An antibody Fv against an (S)-ureidoglycine aminohydrolase cupin domain

The starting design was an antibody Fv that sat mainly on the strands of its target, an (S)-ureidoglycine aminohydrolase cupin domain-containing protein from Pseudomonadota. The structures, and the effect of each change on binding, were computed rather than measured. Residues are numbered sequentially along each chain, not by an antibody scheme.

Target sequence: MTQIIVDHNPSEEKLKQLGVSSWSIWDCAPSKFPLNFDSATESAYVLEGEIHVTPQGGETVVIKAGDFVVFPKGLKSNWEVTKQLKKHYKHS

Starting design: VH: QVQLVQSGAEVKKPGASVKVSCKASGYTFTSYDMHWVRQAPGQGLEWIGKIEPHDSETHFNQKFEDRATLTVDRSTSTVYMELSSLRSEDTAVYYCAKGLHSPGVYWGQGTTVTVSS VL: DIQMTQSPSSLSASVGDRVTITCRTSGNVYGFLAWYQQKPGKAPKLLIYNAKNLADAVPSRFSGSGSGTDYTLTISSLQPEDFATYYCQHSYDIPFTFGGGTKVEIK

Backbone model:
Amino acid sequence: MTQIIVDHNPSEEKLKQLGVSSWSIWDCAPSKFPLNFDSATESAYVLEGEIHVTPQGGETVVIKAGDFVVFPKGLKSNWEVTKQLKKHYKHS
Amino acid sequence: QVQLVQSGAEVKKPGASVKVSCKASGYTFTSYDMHWVRQAPGQGLEWIGKIEPHDSETHFNQKFEDRATLTVDRSTSTVYMELSSLRSEDTAVYYCAKGLHSPGVYWGQGTTVTVSS
Amino acid sequence: DIQMTQSPSSLSASVGDRVTITCRTSGNVYGFLAWYQQKPGKAPKLLIYNAKNLADAVPSRFSGSGSGTDYTLTISSLQPEDFATYYCQHSYDIPFTFGGGTKVEIK
């Protein structure tokens, strides 16, 4: 199971309950690179920017500022950061 | 004004352990990984590992995995690095560094650890 | 593990010289590369992040370039305060690794 799950409109209550504001922050300039989730699932909340994530053998998912996303363990993907990205993230 | 203040210099004998502290202030402590990097006299920089303060998850350079331990006290915003089974080649300055992958990277002042008989 | 090879290991230069330092990586780091300056007895100082972006309060004579496995730090006109050791570091994958350093000395 390697489906990317996106919540385009996460409630403030959901984000607070998950403790998103205390999660690690990652910054990334516009770029293209492969990213595989071999070791863990990543949950993320995008603070700024935009990414286009293409799973191996799947269709591109666009993830923008304000979106909550789950990248499941086992996902093999190609990332295109189209706008300067900042996100909270947590591995599980 | 990010500050990383490390504990003082240590002198140890071979076979002992050392525990170095790094107290952070001036930023949201749990939002940035804390890294440890060492530098032997006259040598380059060597990454030891990192800790994610919000959940205490750690990742290590394989070279140190059997001897290094990273812990966090979230109530005092302090990270600890412990290195066991010390040898003379562990003599180095040990640095903590916030967010070694971001434009907001900041380094502690360093802690000299000397291992001698 | 991604190995970082800096060249040269040392160089002698005069004030006003253009200095170029290279960092070659054993695998693609996709621009997740930083450059640090270190003076004796001091912690490293960030100069360049993400291969080409100048860190805050760093003079514009410093610049970074490159992609893939080949990265370059350039000092366009060397100043007296620039005599130091320079390190590249990647943050693409665990473990993070540093280049062996380049010592820039006065000629």

In CDR-H1, VH T30 and S31 hydrogen-bonded to the backbone of target S22 and W23, respectively. VH S31 also made a backbone-to-backbone hydrogen bond with target I25 and, like VH Y32, rested against that residue. VH D33 hydrogen-bonded to target S24 and Y89. VH H54 lay against target W23 and K90, VH H101 against target W26, and VH P103 against target D27. VL Y30 covered target F33 and P34, VL F32 covered target W26, C28 and F33, and VL Y92 hydrogen-bonded to the backbone of target P34. Each mutant was made from, and compared with, the best design so far, called the reference.

By the model's reckoning, the VL Y30M mutant was a far weaker binder than the starting design. This CDR-L1 tyrosine had rested on target F33 and P34, and with methionine the Fv could not be placed reliably. Aromatic rings pair well with phenylalanine and proline, and a flexible chain probably could not replace that flat surface. The tyrosine stayed.

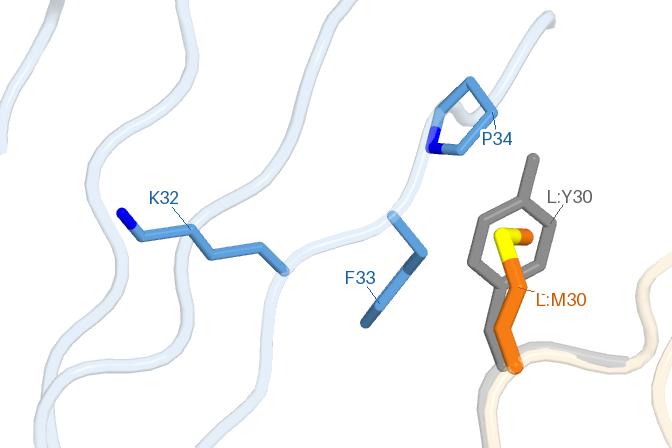
VL Y30M laid onto the earlier design's pose, with the old side chain in gray, the new one in orange and target K32, F33 and P34 in blue. Dashes in these pictures mark polar contacts in a single prediction; some don't hold up in repeat predictions, and the text doesn't count them.

As for VL N50Y, the Fv was predicted to bind about as well as before. In CDR-L2, the asparagine had only grazed target A29, whereas the tyrosine packed against it. VH H54 gained contact with target S22, but VH T30 and S31 lost their hydrogen bonds to the backbone of target S22 and W23. Gains and losses may have cancelled, and the substitution was not kept.

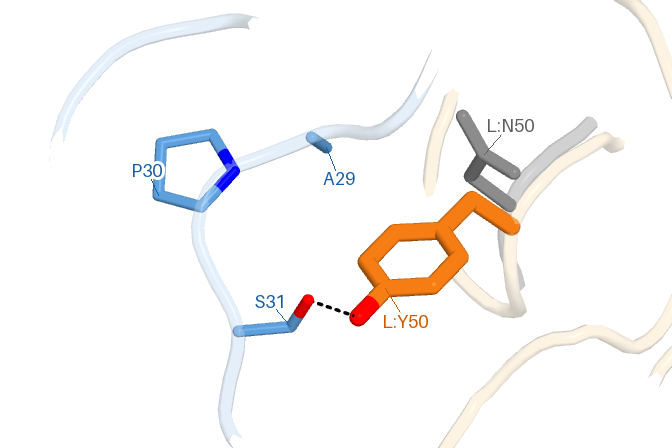
VL N50Y beside target A29, P30 and S31.

Introducing VL G31I raised predicted binding to the target. The CDR-L1 glycine had made no consistent contact, while isoleucine reached target A29 and S31. VL N50 also settled against target A29, although VH H101 lost its packing with target W26. Having a side chain here may have filled a gap or steadied the loop, since glycine leaves a backbone unusually flexible. This mutant became the reference.

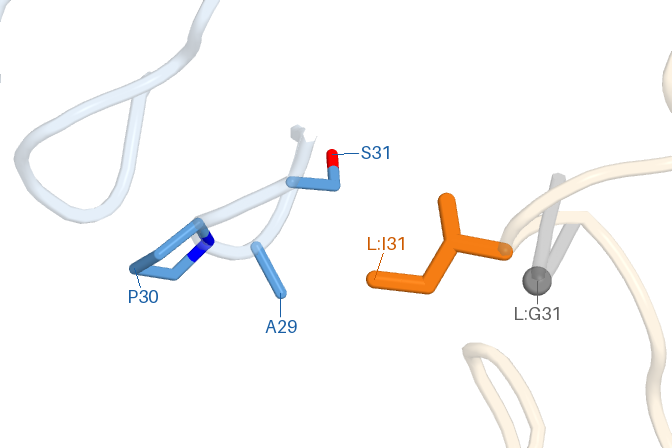
VL G31I beside target A29, P30 and S31.

VH S31N was evaluated next, and this mutant was computed to bind far more strongly than the reference. Asparagine preserved the serine's interactions with target W23 and I25 and added a hydrogen bond to the backbone of target S21. Its longer amide side chain apparently reached a backbone group that serine could not, fastening CDR-H1 where the target passes from helix to strand. The substitution was carried forward.

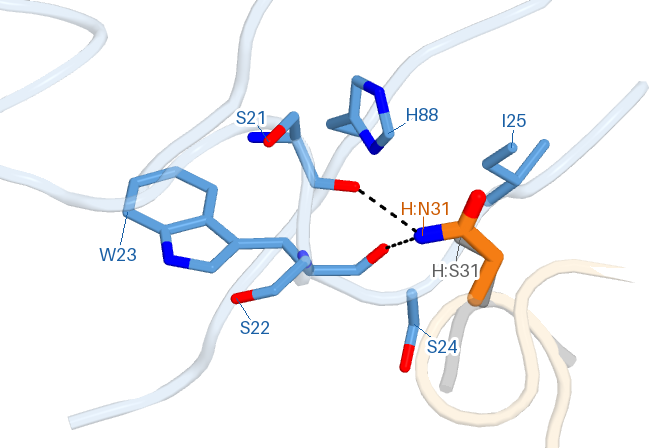
VH S31N with target S21 through I25 and H88.

With VH H101P, the complex was expected to be about as stable as before. In the reference, this CDR-H3 histidine only brushed target I25 and W26. Proline made no lasting contact, and VH P103 came away from target D27, which suggested that these CDR-H3 contacts contributed little. The histidine was retained.

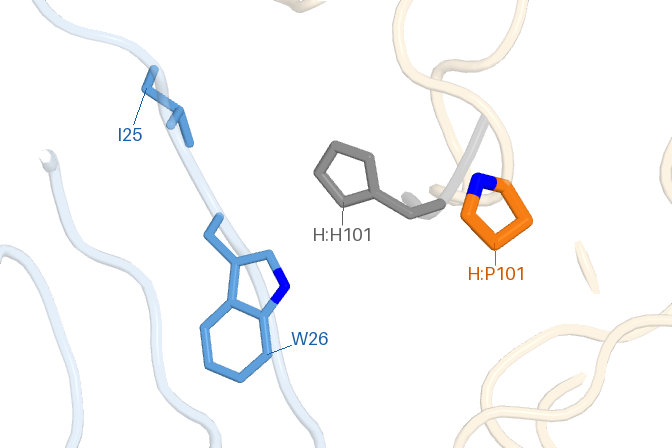
VH H101P near target I25 and W26.

The model rated the VL Y30R mutant a far weaker binder than the reference. The tyrosine's packing against target F33 and P34 was given up, and no dependable binding arrangement emerged. Arginine's charge is a poor match for a nonpolar patch, but uncharged methionine had also failed, so loss of the ring was the likelier common cause. The substitution was discarded.

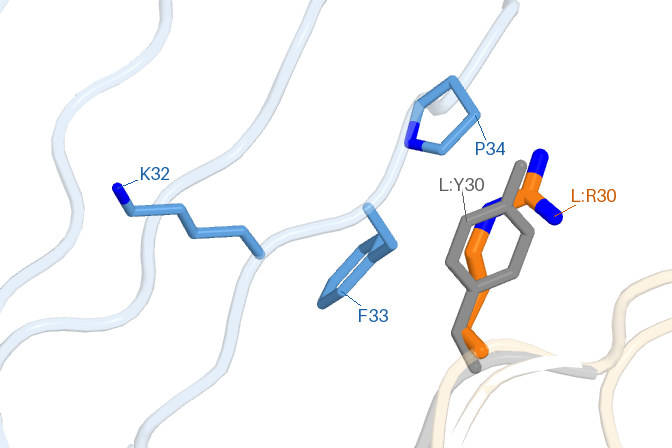
VL Y30R laid onto the earlier design's pose, with target K32, F33 and P34.

As for VL F32I, the Fv ended up with far worse predicted binding. The CDR-L1 phenylalanine had nestled against target W26, C28 and F33, whereas isoleucine merely skimmed target L35, and the Fv shifted position. New interactions appeared, including a salt bridge from VH D55 to target K90 and a hydrogen bond from VH H101 to target Y89, but VH T30 lost its hold on target S22 and VH N31 its bond to target S21. The smaller, branched side chain probably could not seat the Fv as the ring had. Phenylalanine stayed.

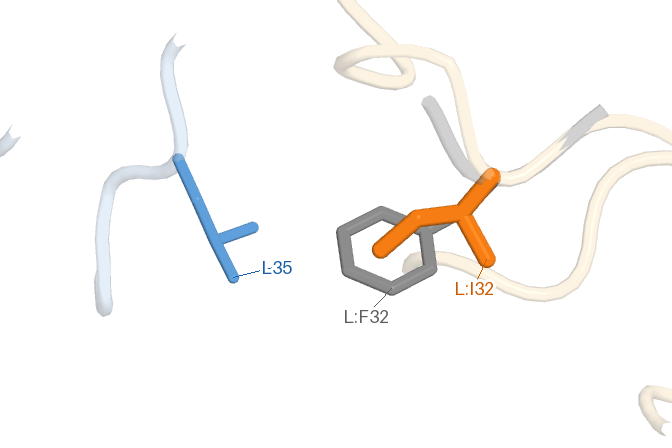
VL F32I near target L35, with the old binder laid onto the new pose.

Introducing VL N53E left modelled binding essentially intact. This CDR-L2 asparagine had lain just within reach of target A29 and Q84, and glutamate found no steady partner. VL I31 lost its packing with target A29, VL N50 its hydrogen bond to that residue's backbone, and VH P103 its contact with target D27. This edge of the interface seemed to matter little, and the reference was unchanged.

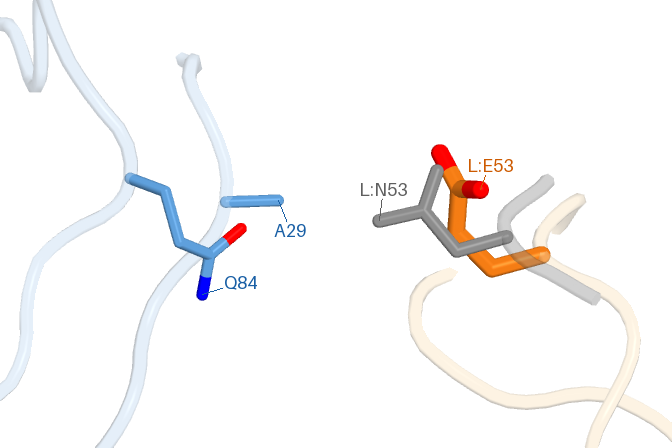
VL N53E near target A29 and Q84.

VH E57Y and VH P103R were evaluated together, and the mutant was predicted to bind more strongly than the reference. In CDR-H2, tyrosine lay against target H91 and S92, where glutamate had made no stable contact. In CDR-H3, arginine gave up the proline's contact with target D27 and formed none of its own. VH E52 gained hydrogen bonds to the backbone and side chain of target H91, and VH D33 regained its bond to target Y89. Meanwhile VH H54 lost a hydrogen bond to target S24, and VL I31 and N50 lost their interactions with target A29. The new contacts around target H91 offered a plausible explanation, but neither substitution was tried alone, so the credit could not be divided. Both were carried forward.

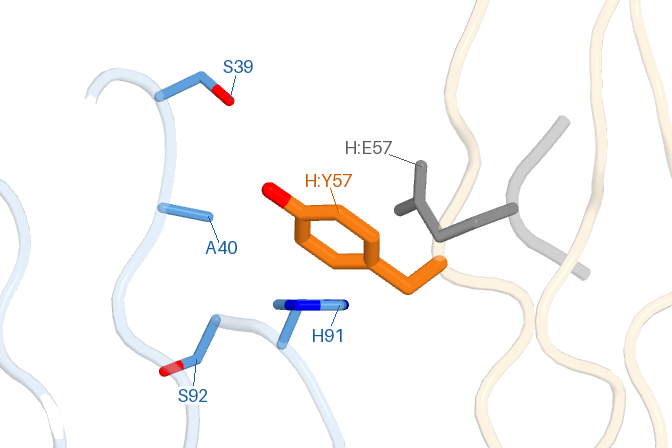
VH E57Y with target S39, A40, H91 and S92.

Once the Fv acquired VH Y32L and VH E52S, the complex was expected to be less stable. Leucine lost the tyrosine's packing against target I25. Serine, much shorter than glutamate, lost the hydrogen bonds and packing with target H91 and only grazed target S24. VH H54 also left target K90. A new hydrogen bond from VH N31 to the backbone of target S22 and renewed contact between VL I31 and target A29 evidently did not compensate. Either substitution or both could have been responsible, and neither was kept.

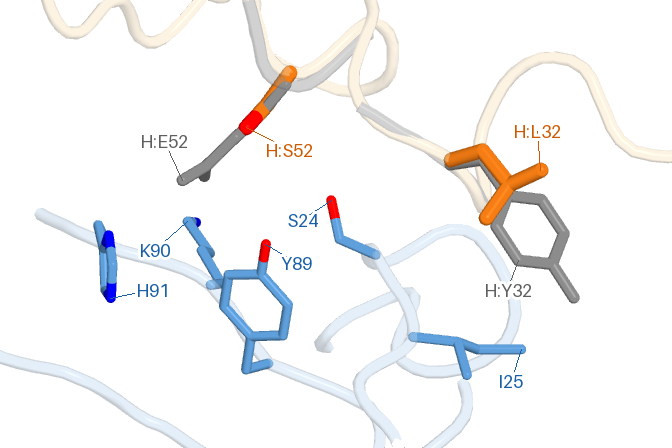
VH Y32L and VH E52S with target S24, I25, Y89, K90 and H91.

By the model's estimate, the VL F32Y mutant was a weaker binder than the reference. Tyrosine still met target W26 and F33 but no longer packed against target C28. Its hydroxyl may have been too bulky or too polar for this hydrophobic spot. Together with the isoleucine result, this pointed to a preference for a plain aromatic ring, and phenylalanine was retained.

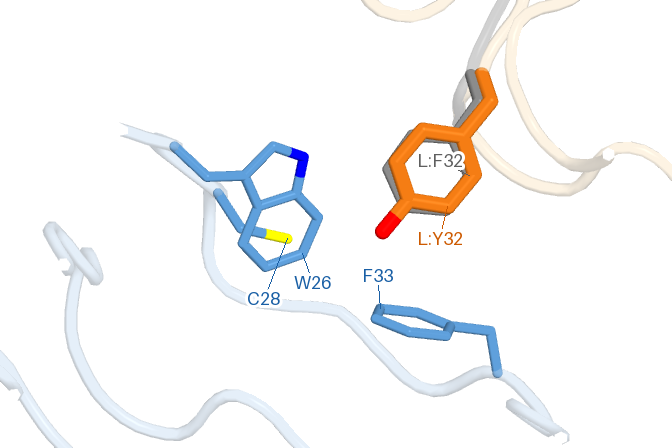
VL F32Y with target W26, C28 and F33.

As for VL I31L, predicted binding ended up about where it had been. Isoleucine by now packed only against target S31, and leucine made no regular contact. That remaining contact therefore seemed dispensable, though the reference kept isoleucine.

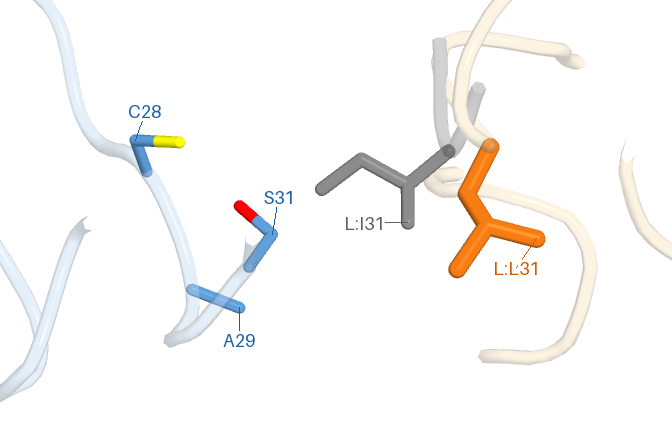
VL I31L near target C28, A29 and S31.

Introducing VH H59S left computed binding about the same. The CDR-H2 histidine had leaned on target H91, and the smaller serine did not. VH E52 and Y57 also engaged that residue, which may have made the histidine redundant. The substitution was not adopted.

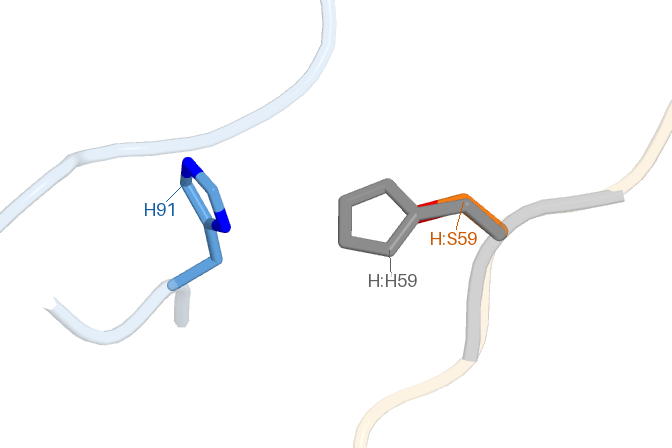
VH H59S beside target H91.

When VL I31S was evaluated, the mutant was predicted to bind about as strongly as the reference. Serine lost the contact with target S31, just as leucine had. The earlier gain at this position may thus have come from replacing glycine, or from contacts with target A29 that had since lapsed, and the structures did not settle which. Isoleucine remained.

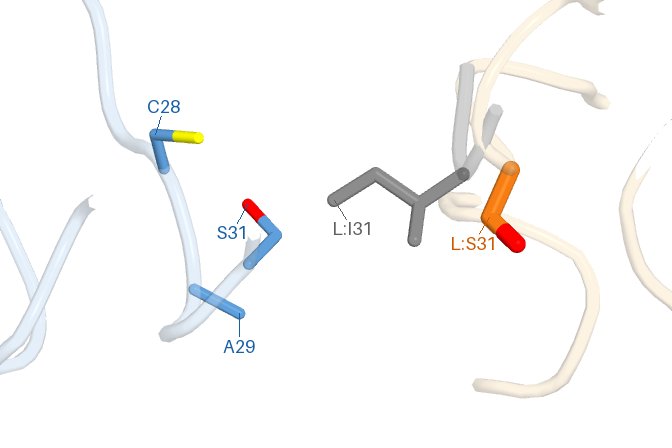
VL I31S near target C28, A29 and S31.

With VH Y57F, the modelled complex was about as stable as before. Phenylalanine kept the packing against target H91 and S92 and also reached target A40, with no clear benefit. The tyrosine's hydroxyl appeared unnecessary, but the reference was left as it was.

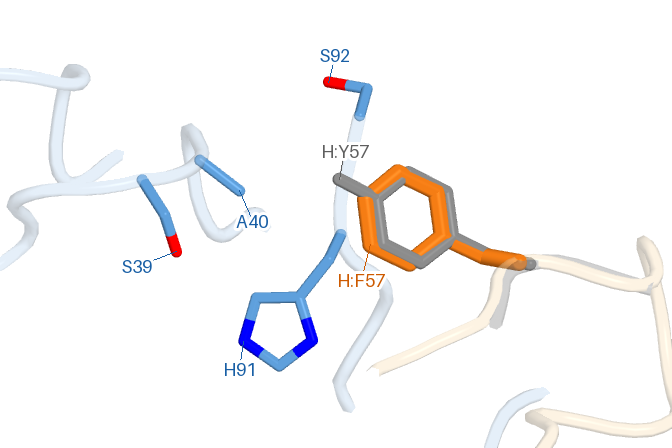
VH Y57F with target S39, A40, H91 and S92.

The best design overall carried VL G31I together with VH S31N, E57Y and P103R. It was predicted to bind far better than the starting design, and its interface was modelled with confidence.

Final design: VH: QVQLVQSGAEVKKPGASVKVSCKASGYTFTNYDMHWVRQAPGQGLEWIGKIEPHDSYTHFNQKFEDRATLTVDRSTSTVYMELSSLRSEDTAVYYCAKGLHSRGVYWGQGTTVTVSS VL: DIQMTQSPSSLSASVGDRVTITCRTSGNVYIFLAWYQQKPGKAPKLLIYNAKNLADAVPSRFSGSGSGTDYTLTISSLQPEDFATYYCQHSYDIPFTFGGGTKVEIK

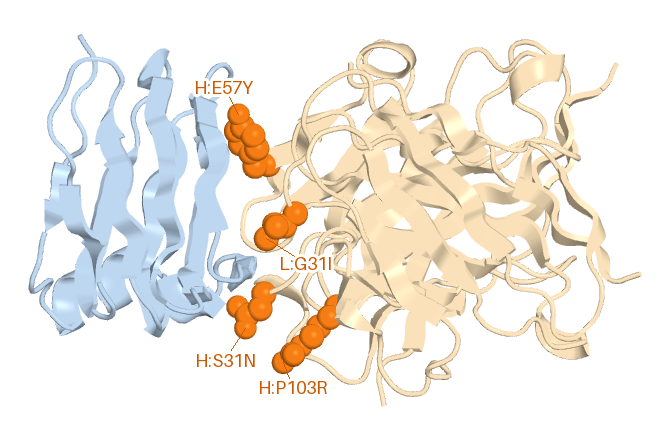
The whole final complex, with the target in pale blue, the Fv in pale orange and the side chains that differ from the start as orange spheres.

Taken together, the predictions favored aromatic rings against the nonpolar surface formed by target W26, C28, F33 and P34, with tyrosine at VL 30 and phenylalanine at VL 32. Along target S21 to I25 they favored hydrogen bonds to the backbone, with asparagine at VH 31 far ahead of serine. Around target H91 they appeared to favor an aromatic ring at VH 57 and a hydrogen-bonding glutamate at VH 52, although the case for these, and for VH Y32 against target I25, rested on paired substitutions. VL 31 accepted isoleucine, leucine or serine, and the changes tried at VL 50, VL 53, VH 59 and VH 101 made little difference. The predictions argued against replacing the ring at VL 30 or VL 32 with a nonaromatic side chain, adding a hydroxyl at VL 32, leaving glycine at VL 31, and trimming VH Y32 and E52 together.